Researcher: The target is an HPr domain-containing protein from unclassified Nitrospinota, possibly just one domain of it. Our binder is a 76-residue minibinder.

Target sequence: METIAVIIKDELGLHAKPAFRLAQLANSFKSELLIENNERKVNGKSVLEILTLSANKGSEIKLVITGEDEKNAADGLKKLLNDSLGEGNGK

Starting binder: PPALRRIFRNAELRQIVNERFFEADETMKPGETRTIRIDHDGETFIFDVRKLENGDFKIRFSANGDPDDVYDLDLQ

A model of the two together, with the target as the first chain:
């Protein structure tokens, strides 16, 4: 199990464009992806569910990645989050 | 919206919606509007999609003509 935490820095939050890219990348891996925002948990392979998360700028989201390729998935998702939404490293 | 929850509970519907959204992203030109209609088990789900000049989307969900099943997915 791999986990990533990121604080959203995009002024529009987790809007449609990054949501599509996130779901598209997640679907290229065998691992499952769960995205958590406060009390909400959504399937990270579903564009519709990501959009309903309503993650605004300043929100922390947590990605939980589980599967045989979870390390590769986490590396790719971390890079995407850094490029599109803000810093995704939970250190 | 109650209809969104029914989509979330149905793996087949979730896959259909995902495929339609990915197809729209691949085929829509900036400025284009498109209505995605999905008829499933006697229900009608509508996504009114507009692709912005920057590649982002404005998306309105509605279902079954029910005012309780209207939702703007892109509002922040």

What is the site like?

Modeller: It is mostly helical. The target's A16, F20, V47, L48 and L51 offer hydrophobic surface, among polar residues such as H15, K17, Q24, N27, S46, E49 and T52. Every structure and outcome here is computed, not measured in a laboratory.

Researcher: What does F22W, in the binder's second helix, do?

Modeller: It is expected to help, and this mutant becomes the incumbent, the best design so far. Phenylalanine packs against the target's A23, Q24 and V47. Tryptophan keeps those, reaches N27 and hydrogen-bonds to the backbone of F20. Its larger ring and NH donor probably outweigh the loss of a backbone hydrogen bond from binder N54 to target K17.

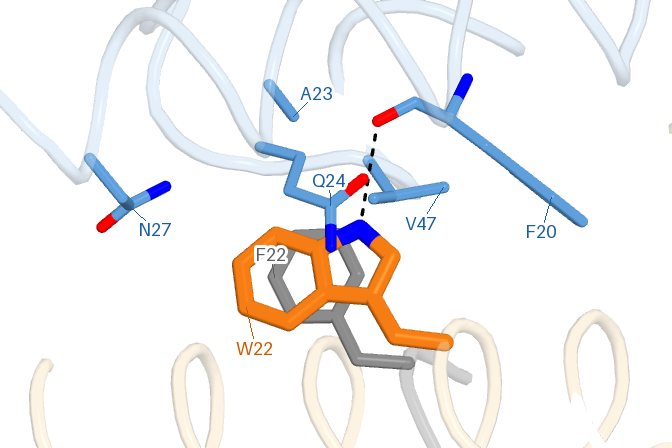
F22W beside target F20, A23, Q24, N27 and V47, with the old side chain gray, the new one orange and target residues blue. Dashes in these pictures mark polar contacts in a single prediction; the text follows the consensus of the predictions, so the two can differ.

Researcher: And D25N, a turn further along?

Modeller: That gives a poorer predicted binder. Either side chain rests on target F20, but binder I59 loses its contact with that ring. The negative charge may suit the target's nearby K17 and R21, though no salt bridge appears.

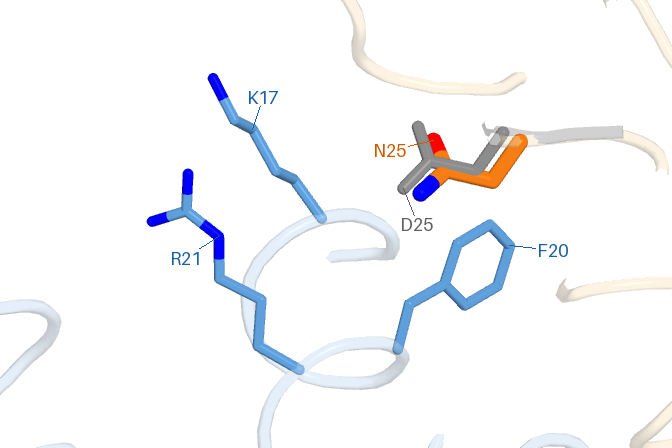
D25N with target K17, F20 and R21.

Researcher: What about N18D in the second helix with F57M in the third strand?

Modeller: The pair is expected to hurt. Asparagine hydrogen-bonds to the target backbone at K45 and V47, whereas aspartate bonds to S46 and the backbone of V47 and L48. Methionine holds target F20 but gives up A16. Despite gains elsewhere, including a salt bridge from binder R14 to target E49, W22 loses its hydrogen bond and its reach to N27. Either substitution could be responsible.

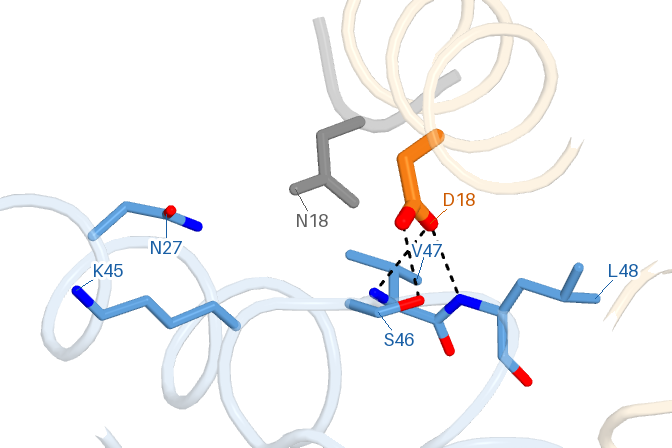
N18D with target K45, S46, V47 and L48.

Researcher: Suppose we combine W22F with D25N?

Modeller: Predicted binding is poorer than the incumbent's. Phenylalanine gives up the hydrogen bond to target F20 and the packing on N27. Binder N25 still touches F20, while I59 again lets go. Some starting contacts return, but the result agrees with what each position shows separately.

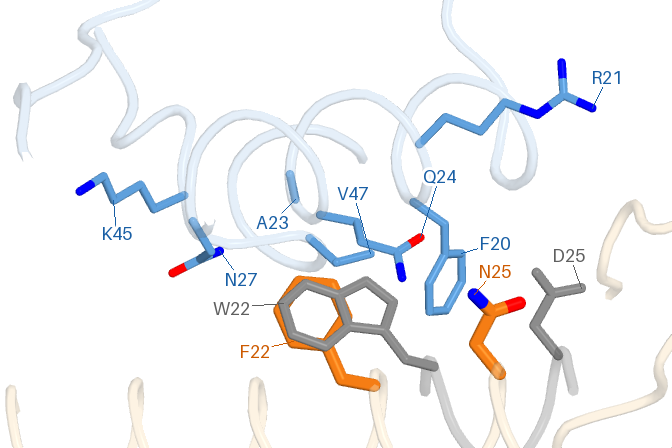
W22F and D25N with target F20, R21, A23, Q24, N27 and V47.

Researcher: How about F8L in the first helix and F21L in the second?

Modeller: Together they are expected to hurt. The leucines keep the phenylalanines' partners: target L48 and E49 for position 8, F20 and V47 for position 21. Binder Q76 even picks up target S54, so the contacts don't explain the decline.

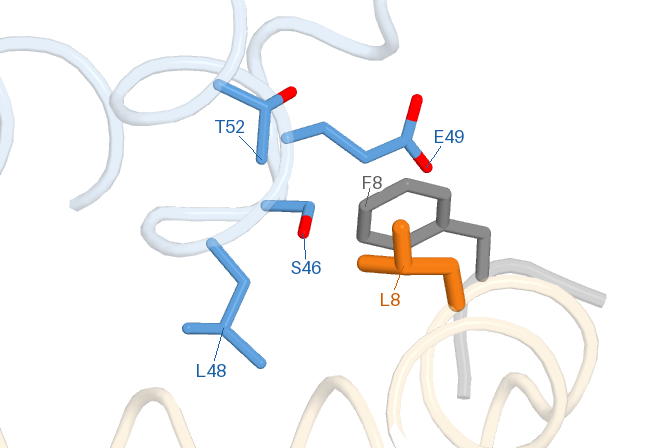
F8L with target S46, L48, E49 and T52.

Researcher: And L4N in the first helix, with F47L in the second strand?

Modeller: This is a far poorer predicted binder, with no reliable placement on the target. Both original residues pack against target L48. Making one polar and shrinking the other plausibly dismantles the hydrophobic pocket around it, but I can't divide the blame.

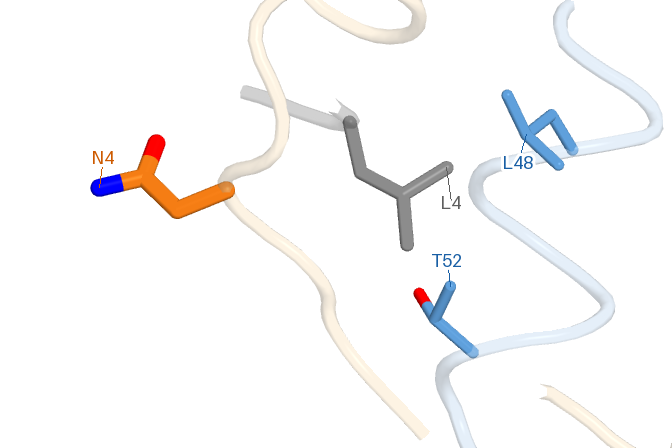
L4N, with the mutant laid onto the earlier design's pose, near target L48 and T52.

Researcher: What happens with W22F plus N54D, in a binder loop?

Modeller: The combination is expected to hurt. D54 makes a backbone hydrogen bond to target K17, where the incumbent's asparagine has no lasting contact. F22 packs on target F20, A23, Q24 and V47, but lacks tryptophan's hydrogen bond and its contact with N27. That loss is the likely cost.

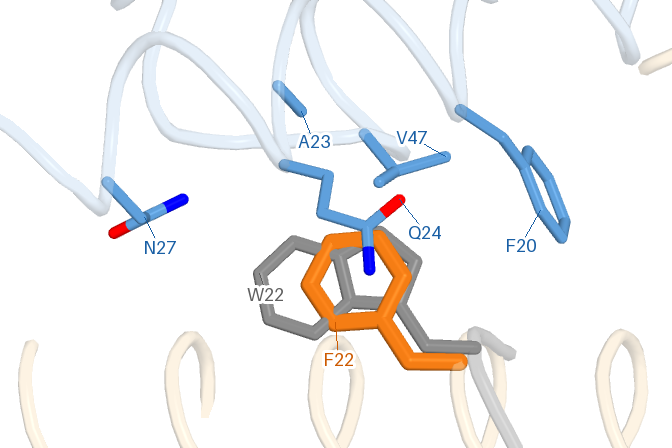
W22F with target F20, A23, Q24, N27 and V47.

Researcher: What of F8A with I59V, in the third strand?

Modeller: They are expected to hurt badly. Alanine still touches target E49 but no longer L48, and valine falls short of target F20, which isoleucine reaches. Binder L73 also loses L48. Trimming both side chains probably leaves these hydrophobic residues poorly covered.

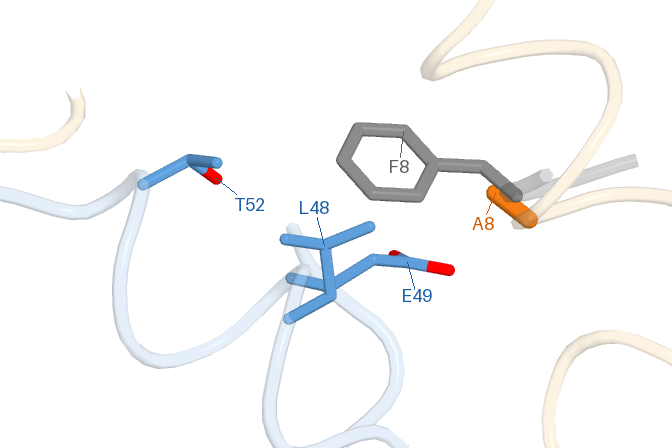
F8A with target L48, E49 and T52.

Researcher: And I16A, in the second helix?

Modeller: Predicted binding is essentially unchanged, so the incumbent stays. Neither side chain makes steady contact with the target, which may be why the size matters little.

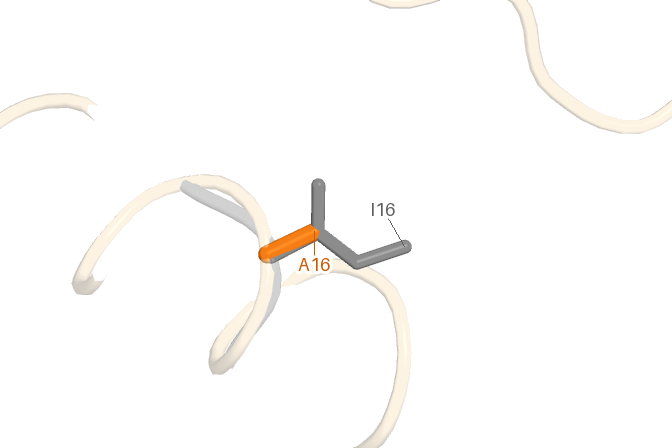
I16A, with no target residue close enough to draw.

Researcher: How does F8Y with F21W fare?

Modeller: It makes a much poorer predicted binder. Tyrosine keeps target L48 and E49 and adds a hydrogen bond to T52, while tryptophan keeps F20 and V47. However, binder I59 loses target F20 and binder L73 loses target L51. The extra bulk may hold neighbouring side chains off the surface.

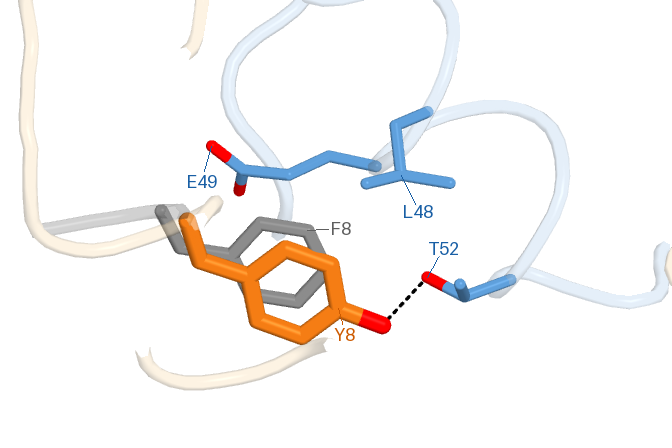
F8Y with target L48, E49 and T52.

Researcher: What about F8L with E26M, in the second helix?

Modeller: This pair is expected to help and gives the new incumbent. L8 keeps target L48 and E49 and adds T52, while position 26 has no steady target contact before or after. Leucine may fit well here, but F8L also appears in the poorer mutant with F21L, so neither substitution earns the credit alone.

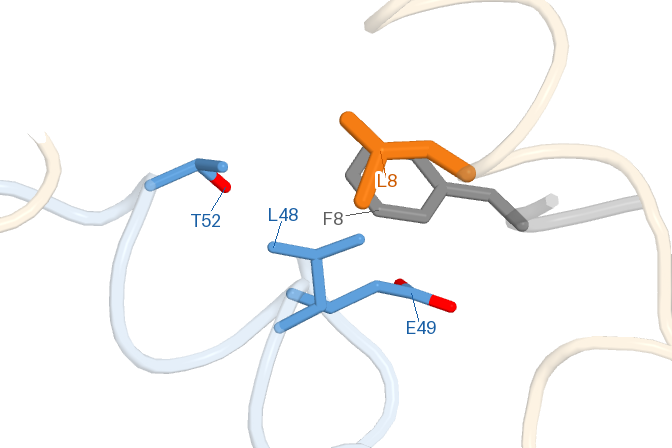
F8L with target L48, E49 and T52.

Researcher: And Y71E in the fourth strand, with L75V in the terminal loop?

Modeller: The result is a poorer predicted binder. Both original residues only graze target S54, and neither replacement holds a contact. Binder R14 gains a salt bridge to target E49, but L73 loses target L51. Perhaps the original residues help position L73.

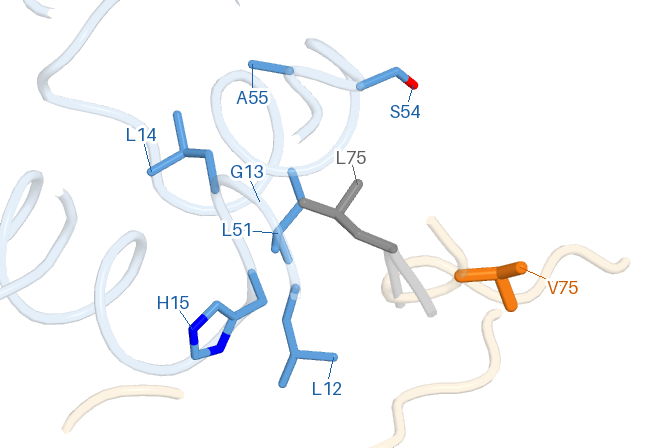
L75V with target L12, H15, L51 and S54.

Researcher: What does R14K, in the second helix, do alongside F47I?

Modeller: They are expected to hurt a great deal. Arginine lies against target S46, whereas lysine forms a salt bridge with E49. Isoleucine loses phenylalanine's contact with target L48, and binder L4 and I7 lose it too. Although binder N18 and F21 gain contacts there, I suspect the disrupted pocket outweighs these gains.

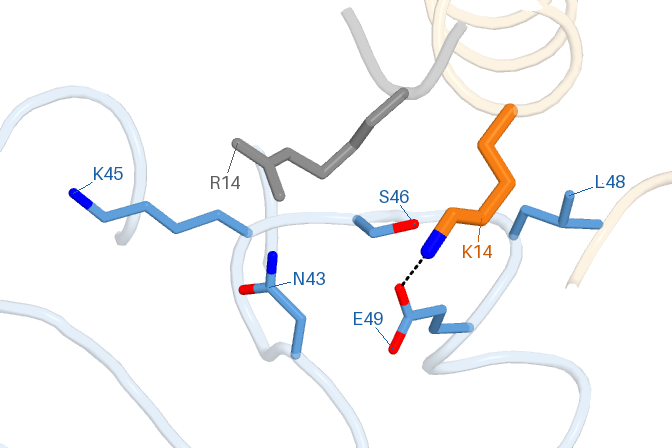
R14K with target K45, S46, L48 and E49.

Researcher: And R14Q with F57H?

Modeller: That mutant is a poorer predicted binder. Glutamine hydrogen-bonds to target S46 and E49, replacing arginine's packing on S46. Histidine keeps target F20 but loses A16, as methionine does. Phenylalanine may bridge that nonpolar patch better, though position 57 never changes alone.

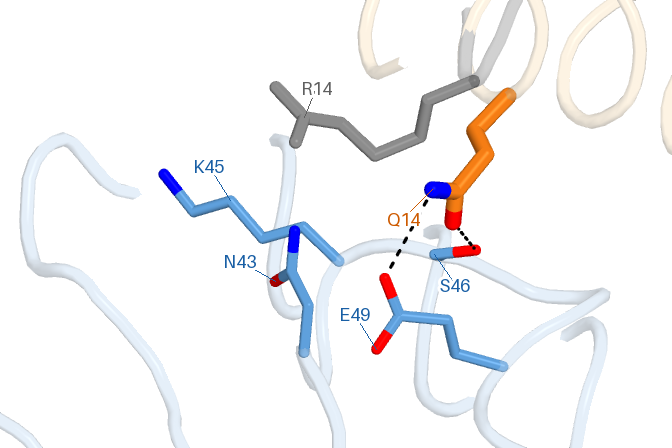
R14Q with target N43, K45, S46 and E49.

Researcher: How about P1S and D74S, in the loops at either end of the binder?

Modeller: They are expected to help, and both are carried forward in a new incumbent. Neither position has a steady target contact before or after, so the contacts leave this gain unexplained.

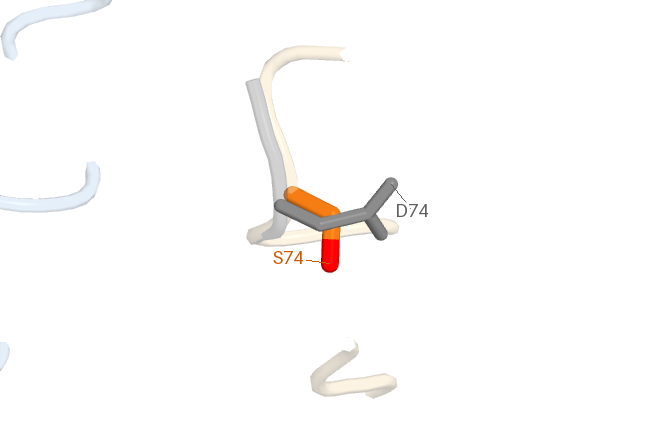
D74S, with no target residue close enough to draw.

Researcher: What about L73K, in the terminal loop?

Modeller: Expect it to hurt severely. Leucine packs against target L48 and L51, while lysine merely brushes T52, and binder L8 loses T52. As a lone substitution, it points directly at position 73, where a charged side chain seems ill suited to covering the target's leucines.

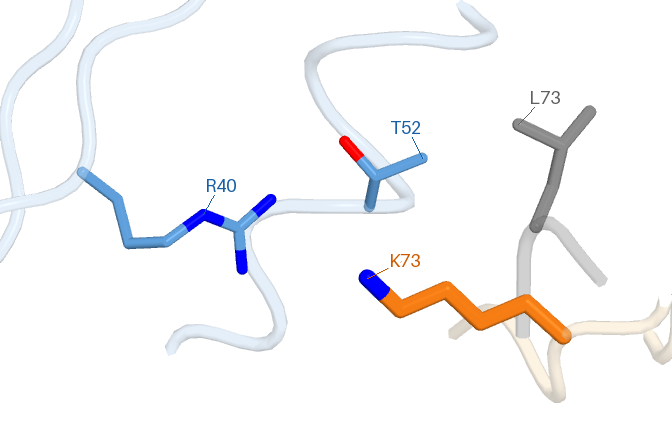
L73K, with the old binder laid onto the new pose, near target R40 and T52.

Researcher: And L73E with L75V?

Modeller: This mutant is a far poorer predicted binder, and it has no dependable pose. It gives up the leucine covering target L48 and L51, whereas binder L75 has no steady contact to lose. With lysine also faring badly, lost hydrophobic packing seems likelier than the sign of the charge, although L75V may contribute.

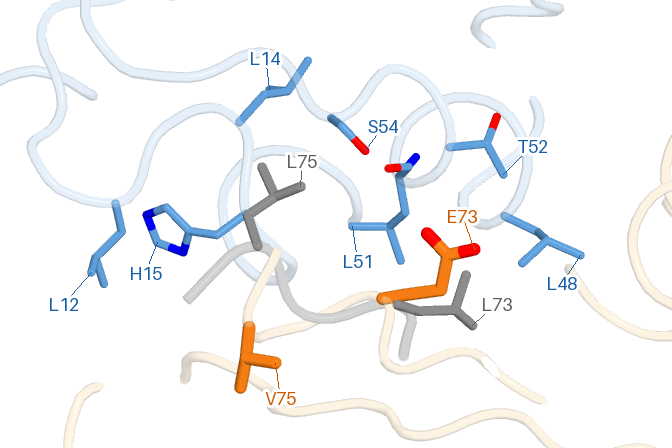
L73E and L75V with target L48, L51, T52 and S54.

Researcher: Which design is best overall?

Modeller: The one carrying P1S, F8L, F22W, E26M and D74S. It is a far better predicted binder than the starting design, and its interface is modelled with confidence.

Final binder: SPALRRILRNAELRQIVNERFWEADMTMKPGETRTIRIDHDGETFIFDVRKLENGDFKIRFSANGDPDDVYDLSLQ

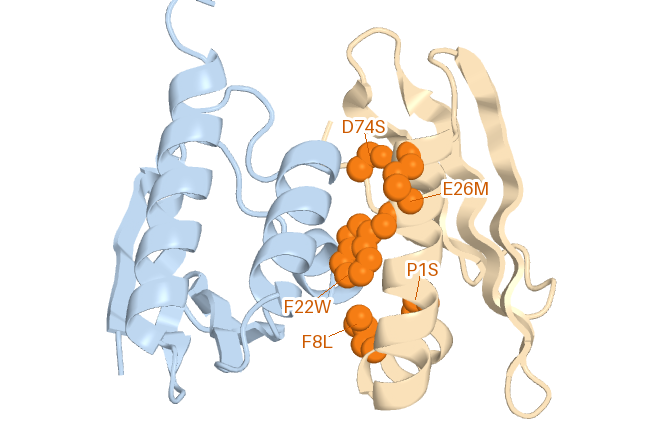
The final complex, with the target pale blue, the binder pale orange and side chains that differ from the start as orange spheres.

Researcher: So what does this target want from a binder?

Modeller: The predictions favor hydrophobic cover at two places. Target L48 is enclosed by binder L4, I7, L8, F47 and L73, with L73 also covering L51. Target F20 is met by binder F21, D25, F57 and I59. Beside it, tryptophan is preferred to phenylalanine at binder position 22, where it spans target A23, Q24, N27 and V47 and bonds to the backbone.

Among the binder's polar residues, the best design keeps aspartate at 25, N18 bonding to the target backbone at K45 and V47, and R14 against target S46. Its D56, which is never varied, bonds to target H15 and the backbone of A16 and K17.

The predictions argue against a charge at binder position 73, against enlarging 8 and 21 together, and against mutants that strip packing from target L48 or F20. In these designs, extra hydrogen bonds or a salt bridge to target E49 do not make up for losing that hydrophobic cover.